Biochemist: The target is the C-terminal region of a Sphingomonas TonB protein: MSSLAALLLIQATPLAPVPPPSAVALDLARMPPLPWRTPPRVPGDAAYFLAREVAAGRCPLLRPPVALEFAVLVQDGAVRAVKPLAIDCVTVEQYGAGIISTLARKNLRRTAAGWYRARLVVPAPR

The starting minibinder is: VRVRIIIEPEEGRLYTIVIFTDDGDPIIFIFERRDRRRRRRRRVPQFSLRFIEFFLELYAERRRRA

Folding the sequences together gives this model.
Amino acid sequence: MSSLAALLLIQATPLAPVPPPSAVALDLARMPPLPWRTPPRVPGDAAYFLAREVAAGRCPLLRPPVALEFAVLVQDGAVRAVKPLAIDCVTVEQYGAGIISTLARKNLRRTAAGWYRARLVVPAPR
Amino acid sequence: VRVRIIIEPEEGRLYTIVIFTDDGDPIIFIFERRDRRRRRRRRVPQFSLRFIEFFLELYAERRRRA
Repeated sequence: MSSLAALLLIQATPLAPVPPPSAVALDLARMPPLPWRTPPRVPGDAAYFLAREVAAGRCPLLRPPVALEFAVLVQDGAVRAVKPLAIDCVTVEQYGAGIISTLARKNLRRTAAGWYRARLVVPAPR
Repeated sequence: VRVRIIIEPEEGRLYTIVIFTDDGDPIIFIFERRDRRRRRRRRVPQFSLRFIEFFLELYAERRRRA
């Protein structure tokens, strides 16, 4: 019953109030690590997802294991923004960003507002 | 949950996806565009269907539109 959400609209919406940080301003090495309450775990199907993206030609240069890194903006104890480090594979970047935002939901120790770094490693498929 | 895509001006080579949840402020995802923009198609950026399904499953509803 689910229609496919494969069709997402791209439109020039009214200017969003969100100022994107420039890639030059984001230096992951200087960001503190995101303080997880429960250590994050990569979903069990991540390796297969990555393999499928590689096989489809969308991520031709990636070879597992792949480290995904993210800049994560936290405000009021919640994730407000996620910017993955570019790895030349938009679909895997999107997948990782979704994982980070979901795993962080109600799963951060008390932390000051600011940018933090996060990392997930997608393993090789078995 | 609702998804709205905002495309940055080309000089930034960034685009954002804003996801609105039922219980909080929007969450913003910022991605770099990495294609040969000479022939920019006005298509939706490549989205993984798995990203959408994963997001919907984790946020508990299959109605990805409200």

Structural biologist: All structures and binding effects here are computed, not measured.

Biochemist: What happens with the binder mutations P26I, I27K, F47E and I52L?

Structural biologist: Binder P26 and I27 graze target R80, with I27 also near target V79. In the binder's helix, F47 rests on target Q94, and I52 has no steady partner. The variant is inferior by the score, so the starting design remains the baseline. The variant cannot be placed reliably, so contacts cannot identify a culprit.

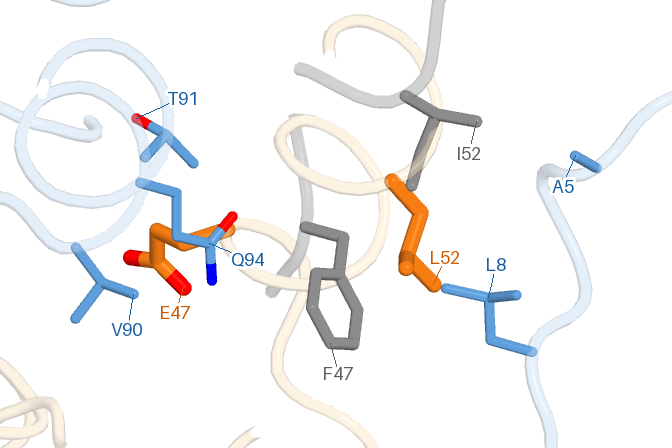
F47E and I52L are overlaid on the earlier pose near target L8 and Q94, with old side chains gray, new ones orange and target residues blue. Dashes in these pictures mark polar contacts in a single prediction; the description keeps to bonds found in a majority of the models.

Biochemist: What about R4T, L14R, F29Y and R34P?

Structural biologist: F29, on the binder's third strand, packs against target V82, A97 and S101. Binder R4 brushes target Q11, L14 brushes target P20 and K83, and R34 forms a salt bridge with target D88. The set is predicted to improve binding and becomes the baseline. Binder Y29 keeps the packing and hydrogen-bonds to target S101, while T4, R14 and P34 make only glancing contacts. Adding a hydroxyl beside a serine plausibly helps, though that mutation is not isolated.

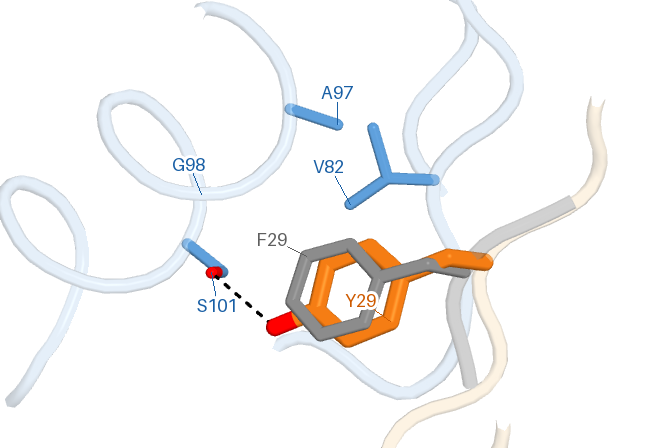
F29Y is shown with target V82, A97, G98 and S101.

Biochemist: And I52P, L58Q and R63Q, all in the helix?

Structural biologist: In this baseline, binder I52 meets target L8, L58 meets target I99 and T102, and R63 meets target L4. The variant is predicted to be very harmful and is dropped. No dependable pose emerges. Proline may break the helix, and glutamine may suit the largely nonpolar patch poorly.

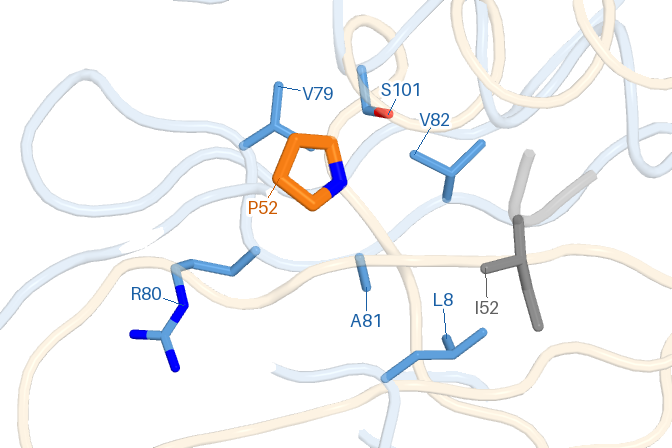
I52P is overlaid on the earlier pose, with target L8, V82 and S101.

Biochemist: How do I5E, S48F, I52V and E57R fare?

Structural biologist: Binder I5, on the first strand, grazes target I10 and Q11. Binder S48 makes a backbone hydrogen bond to target Q94, I52 touches target L8, and E57 has no steady contact. This variant is far inferior by the score, and the baseline stays. Its placement is uncertain. A charge at binder position 5 or bulk at 48 might disturb the fold or the fit.

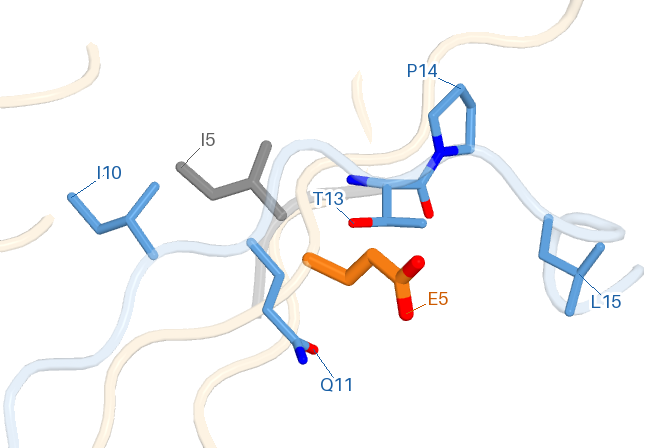
I5E is overlaid on the earlier pose near target I10, Q11 and L15.

Biochemist: What does Y29R do alone?

Structural biologist: It replaces the ring lying against target V82, A97 and S101, along with the hydroxyl bonded to that serine. It is predicted to impair binding severely and is discarded. The binder no longer has a well-defined position. I infer that this patch favors an aromatic ring over a flexible, charged chain.

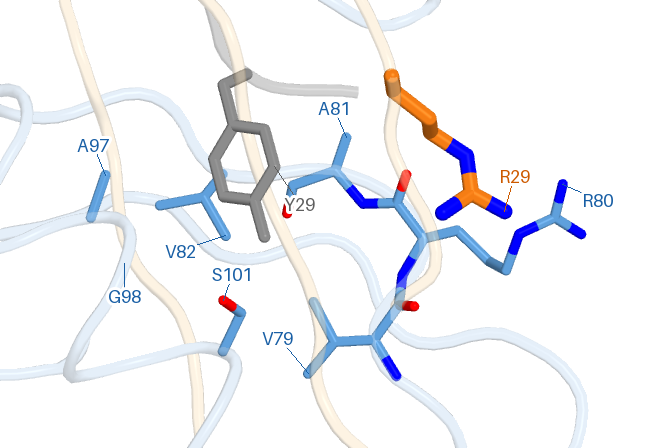
Y29R is overlaid on the earlier pose beside target V82, A97 and S101.

Biochemist: What about V1M, P9R and R33Y?

Structural biologist: Binder V1 skims target L4 and L7, while binder P9 and R33 have no steady partners. The combination is superior by the score and becomes the baseline. Binder Y33, in a loop, packs against target V90 and hydrogen-bonds to target Q94; M1 stays marginal and R9 stays free. The pose shifts, bringing binder E10 and Y15 to target S22 and P21, respectively, while Y15 loses its bond to target Q94 and D23 its salt bridge to target R105. The new tyrosine is a plausible contributor, but its share is unknown.

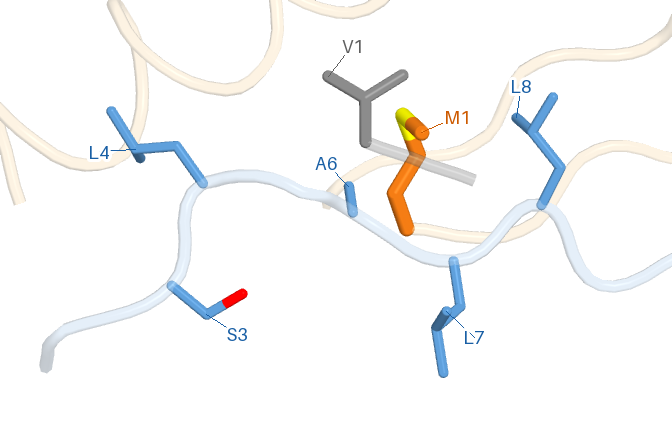
V1M is shown near target L4, A6 and L7.

Biochemist: And F55M by itself?

Structural biologist: F55, in the binder's helix, has no persistent target contact. The mutation is predicted to be helpful and is carried forward. Methionine has no persistent contact here either, so direct contacts don't explain the gain. The pose moves, perhaps because the helix packs differently within the binder.

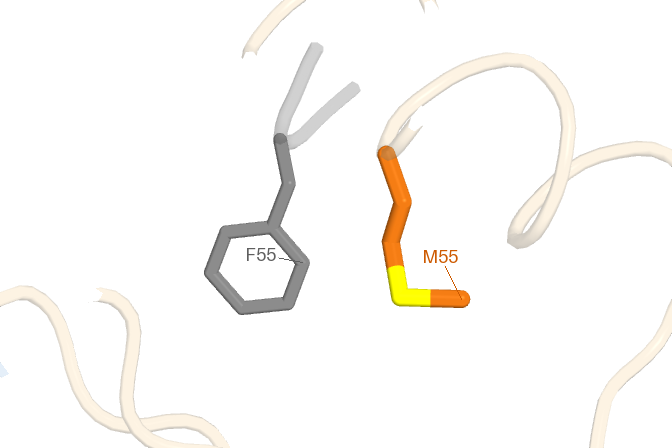
F55M is shown with no target residue close enough to draw.

Biochemist: What comes of Y15W, Y33F, F47L and F54Y?

Structural biologist: Binder Y15 lies against target P21, Y33 engages target V90 and Q94, F47 grazes that glutamine, and F54 covers target G98. Together the mutations are predicted to be very harmful, so none is kept. In a shifted pose, binder W15 loses its contact and F33 lacks the hydrogen bond, although Y54 spreads onto target Y95 and I99 and L47 still grazes target Q94. The losses may outweigh the added packing.

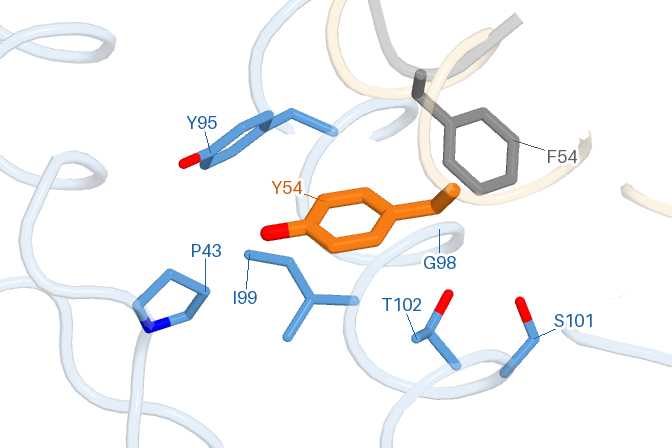
F54Y is shown with target Y95, G98 and I99.

Biochemist: How about P26Q, I28A and P34R?

Structural biologist: Binder P26 and P34 lightly touch target R80 and D88, respectively. Binder I28 pairs its backbone with target R80 and V82 and packs against target A81. The variant is inferior by the score and is set aside. Binder A28 keeps the pairing and meets target P20, Q26 bonds to the backbone of target V18, and R34 makes only faint contact. The binder shifts, and Y33 loses its bond to target Q94. Alanine may also support the strand less well than a beta-branched residue.

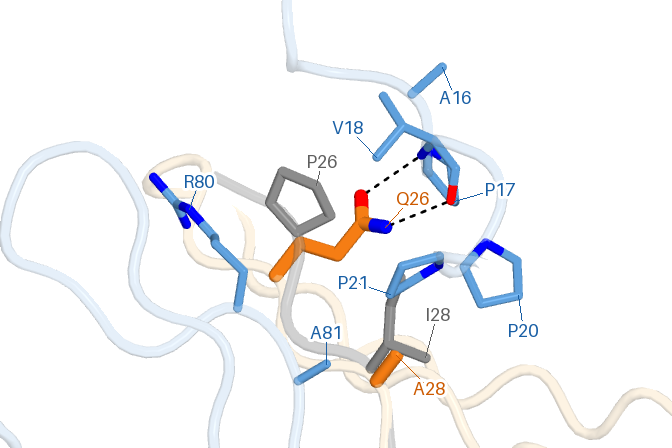
I28A and P26Q are shown with target V18, P20, R80 and A81.

Biochemist: What do E11Q, I27M, R36E and F54M do?

Structural biologist: Binder E11 brushes target S22, I27 brushes target V79 and R80, R36 has no steady partner, and F54 sits on target G98. The set is predicted to be harmless but no real help, so the baseline stands. Binder M27 packs more fully, and M54 also reaches target Y95 and I99, while Q11 and E36 are unengaged. As the pose shifts, binder P45 leaves target T91, so gains and losses may cancel.

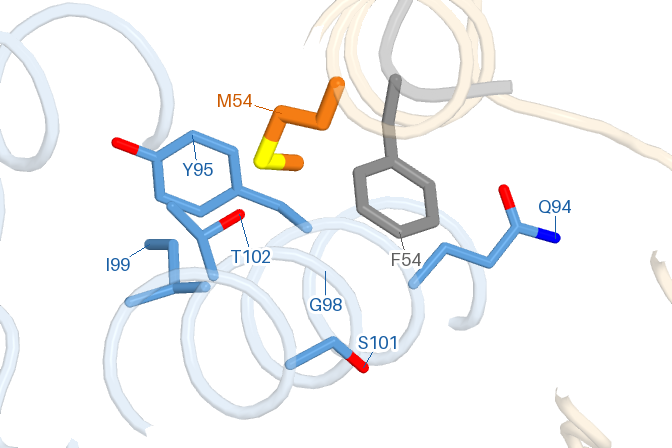
F54M is shown beside target Y95, G98 and I99.

Biochemist: And I30Y, F31L and E61M?

Structural biologist: Binder I30 packs against target P21 and K83 and pairs its backbone with target V82. Binder F31 lies on target P84, Q94 and A97, and E61 forms a salt bridge with target R105. This variant is predicted to impair binding greatly and is rejected. There is no trustworthy pose. Reshaping adjacent interface side chains could spoil the strand's fit, though removing the salt bridge may matter too.

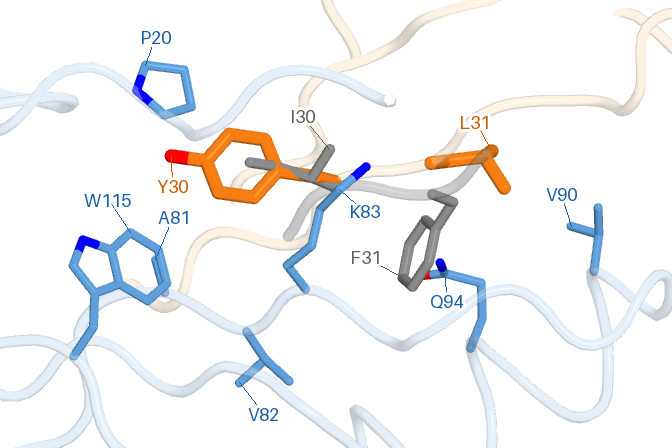
I30Y and F31L are shown with target P20, V82, K83 and Q94.

Biochemist: What about I5K alone?

Structural biologist: Binder I5 has no steady target contact in this baseline. Lysine is far inferior by the score, so isoleucine stays. The complex becomes uncertain, and interface contacts offer no explanation. Since the variant containing I5E also fares badly, I suspect the binder's own fold needs a hydrophobic residue here.

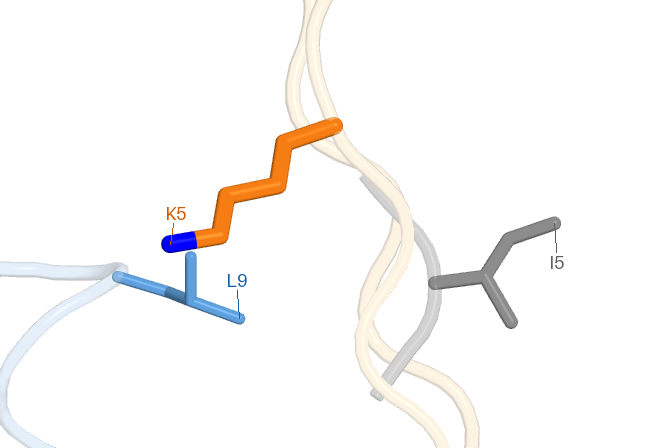
I5K is overlaid on the earlier pose near target L9.

Biochemist: How do D25P, I28T and F47D turn out?

Structural biologist: Binder D25 forms a salt bridge with target R80, I28 pairs with the target strand and touches its A81, and F47 skims target Q94. The set is predicted to improve binding and becomes the baseline. Binder T28 retains the pairing and adds a hydrogen bond to the backbone of target V18. Binder P25 rests on target A78 and R80, while D47 stays peripheral. In the shifted pose, binder R14 bonds to the backbone of target P21, and binder Y15 replaces Y33 in bonding to target Q94. Threonine may help by combining beta-branching with a hydroxyl, and proline may stiffen the loop, but their effects are not separated.

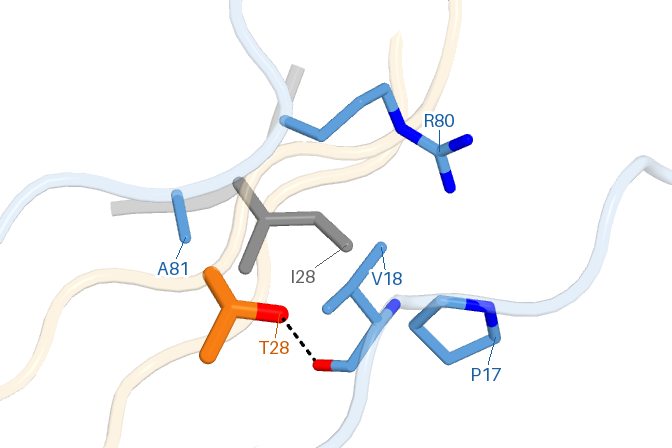
I28T is shown with target P17, V18, R80 and A81.

Biochemist: What happens with I5K, F20Y and R62N?

Structural biologist: Binder I5 still lacks a target partner, F20 packs against target P17, and R62 lies against target R105 despite their like charges. The variant is predicted to be very harmful and is not kept. It has no reliable placement. I5K alone does similar damage in the previous baseline, so it could account for this, leaving the other mutations unjudged.

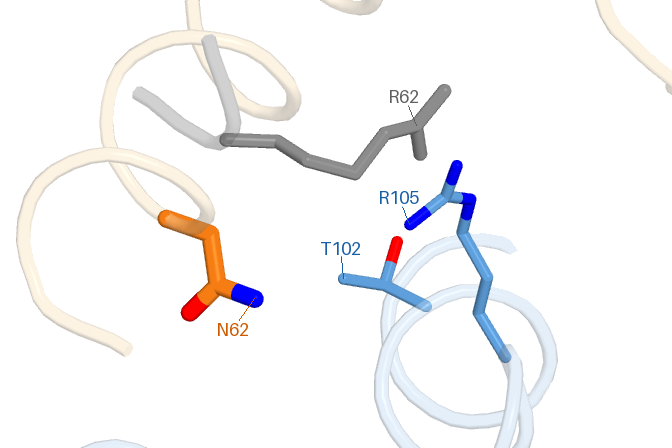
R62N is overlaid on the earlier pose near target T102 and R105.

Biochemist: And E53R, E57R and R64A?

Structural biologist: None of these binder helix residues steadily touches the target. The variant is about level by the score, and the baseline holds. The replacements make no steady contact either, which suggests exposed positions that tolerate changes in charge.

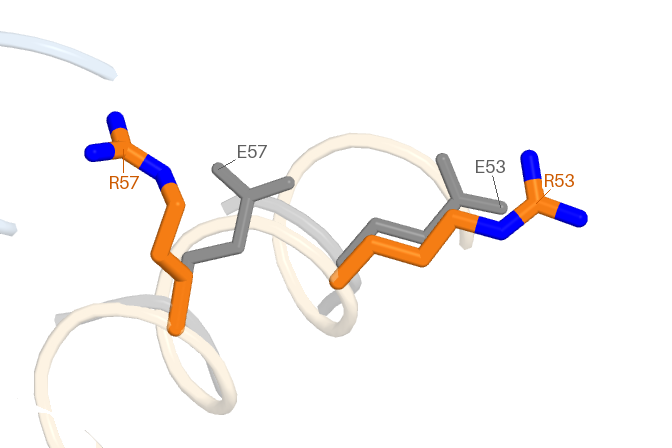
E57R and E53R are shown with no target residue close enough to draw.

Biochemist: What does G24D do?

Structural biologist: G24, in a binder loop, has no lasting target contact. The mutation is predicted to leave binding about unchanged and is not adopted. Binder D24 gains a salt bridge to target R105, but binder D23 loses its own salt bridge and backbone hydrogen bond to that arginine. One aspartate apparently just displaces the other.

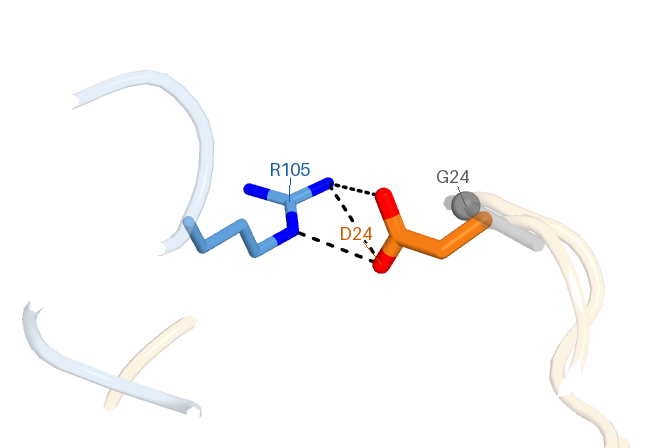
G24D is shown with target R105.

Biochemist: Which design is best overall?

Structural biologist: The baseline carrying V1M, R4T, P9R, L14R, D25P, I28T, F29Y, R33Y, R34P, F47D and F55M. It is far superior to the start by the score, and its interface is predicted with confidence.

Its sequence is: MRVTIIIEREEGRRYTIVIFTDDGPPITYIFEYPDRRRRRRRRVPQDSLRFIEFMLELYAERRRRA

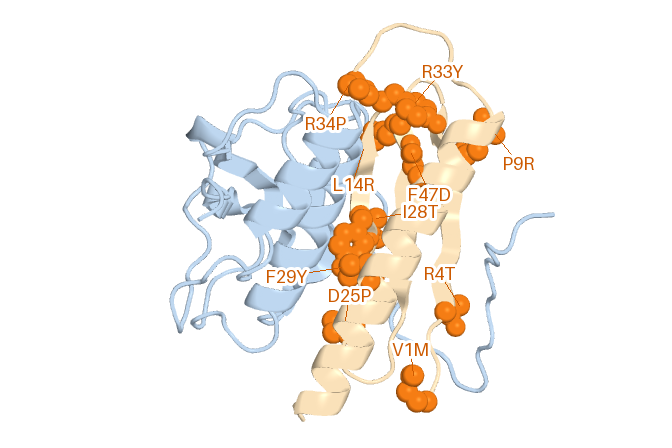
The final complex is shown with the target pale blue, the binder pale orange and side chains that differ from the start as orange spheres.

Biochemist: So what does this target want from a binder?

Structural biologist: The predictions favor a strand whose positions 28 and 30 pair with the backbone of target R80 and V82. Along that binder strand, they favor threonine at 28 reaching target V18, tyrosine at 29 against target V82, A97 and S101, isoleucine at 30 against target P20, P21 and K83, and phenylalanine at 31 against target P84, Q94 and A97. Of these, only position 29 is tested alone.

Around the strand, the favored design puts hydrophobic helix residues 54, 55 and 58 over the target patch of Y95, G98 and I99. It also offers a tyrosine hydroxyl to target Q94 and a loop aspartate to target R105, where a second aspartate adds nothing.

The predictions argue against arginine at binder position 29 and charge at position 5, even though the latter lacks a steady target contact. More tentatively, since these mutations come in groups, they disfavor proline within the helix, alanine at 28, and reshaping 30 and 31 together.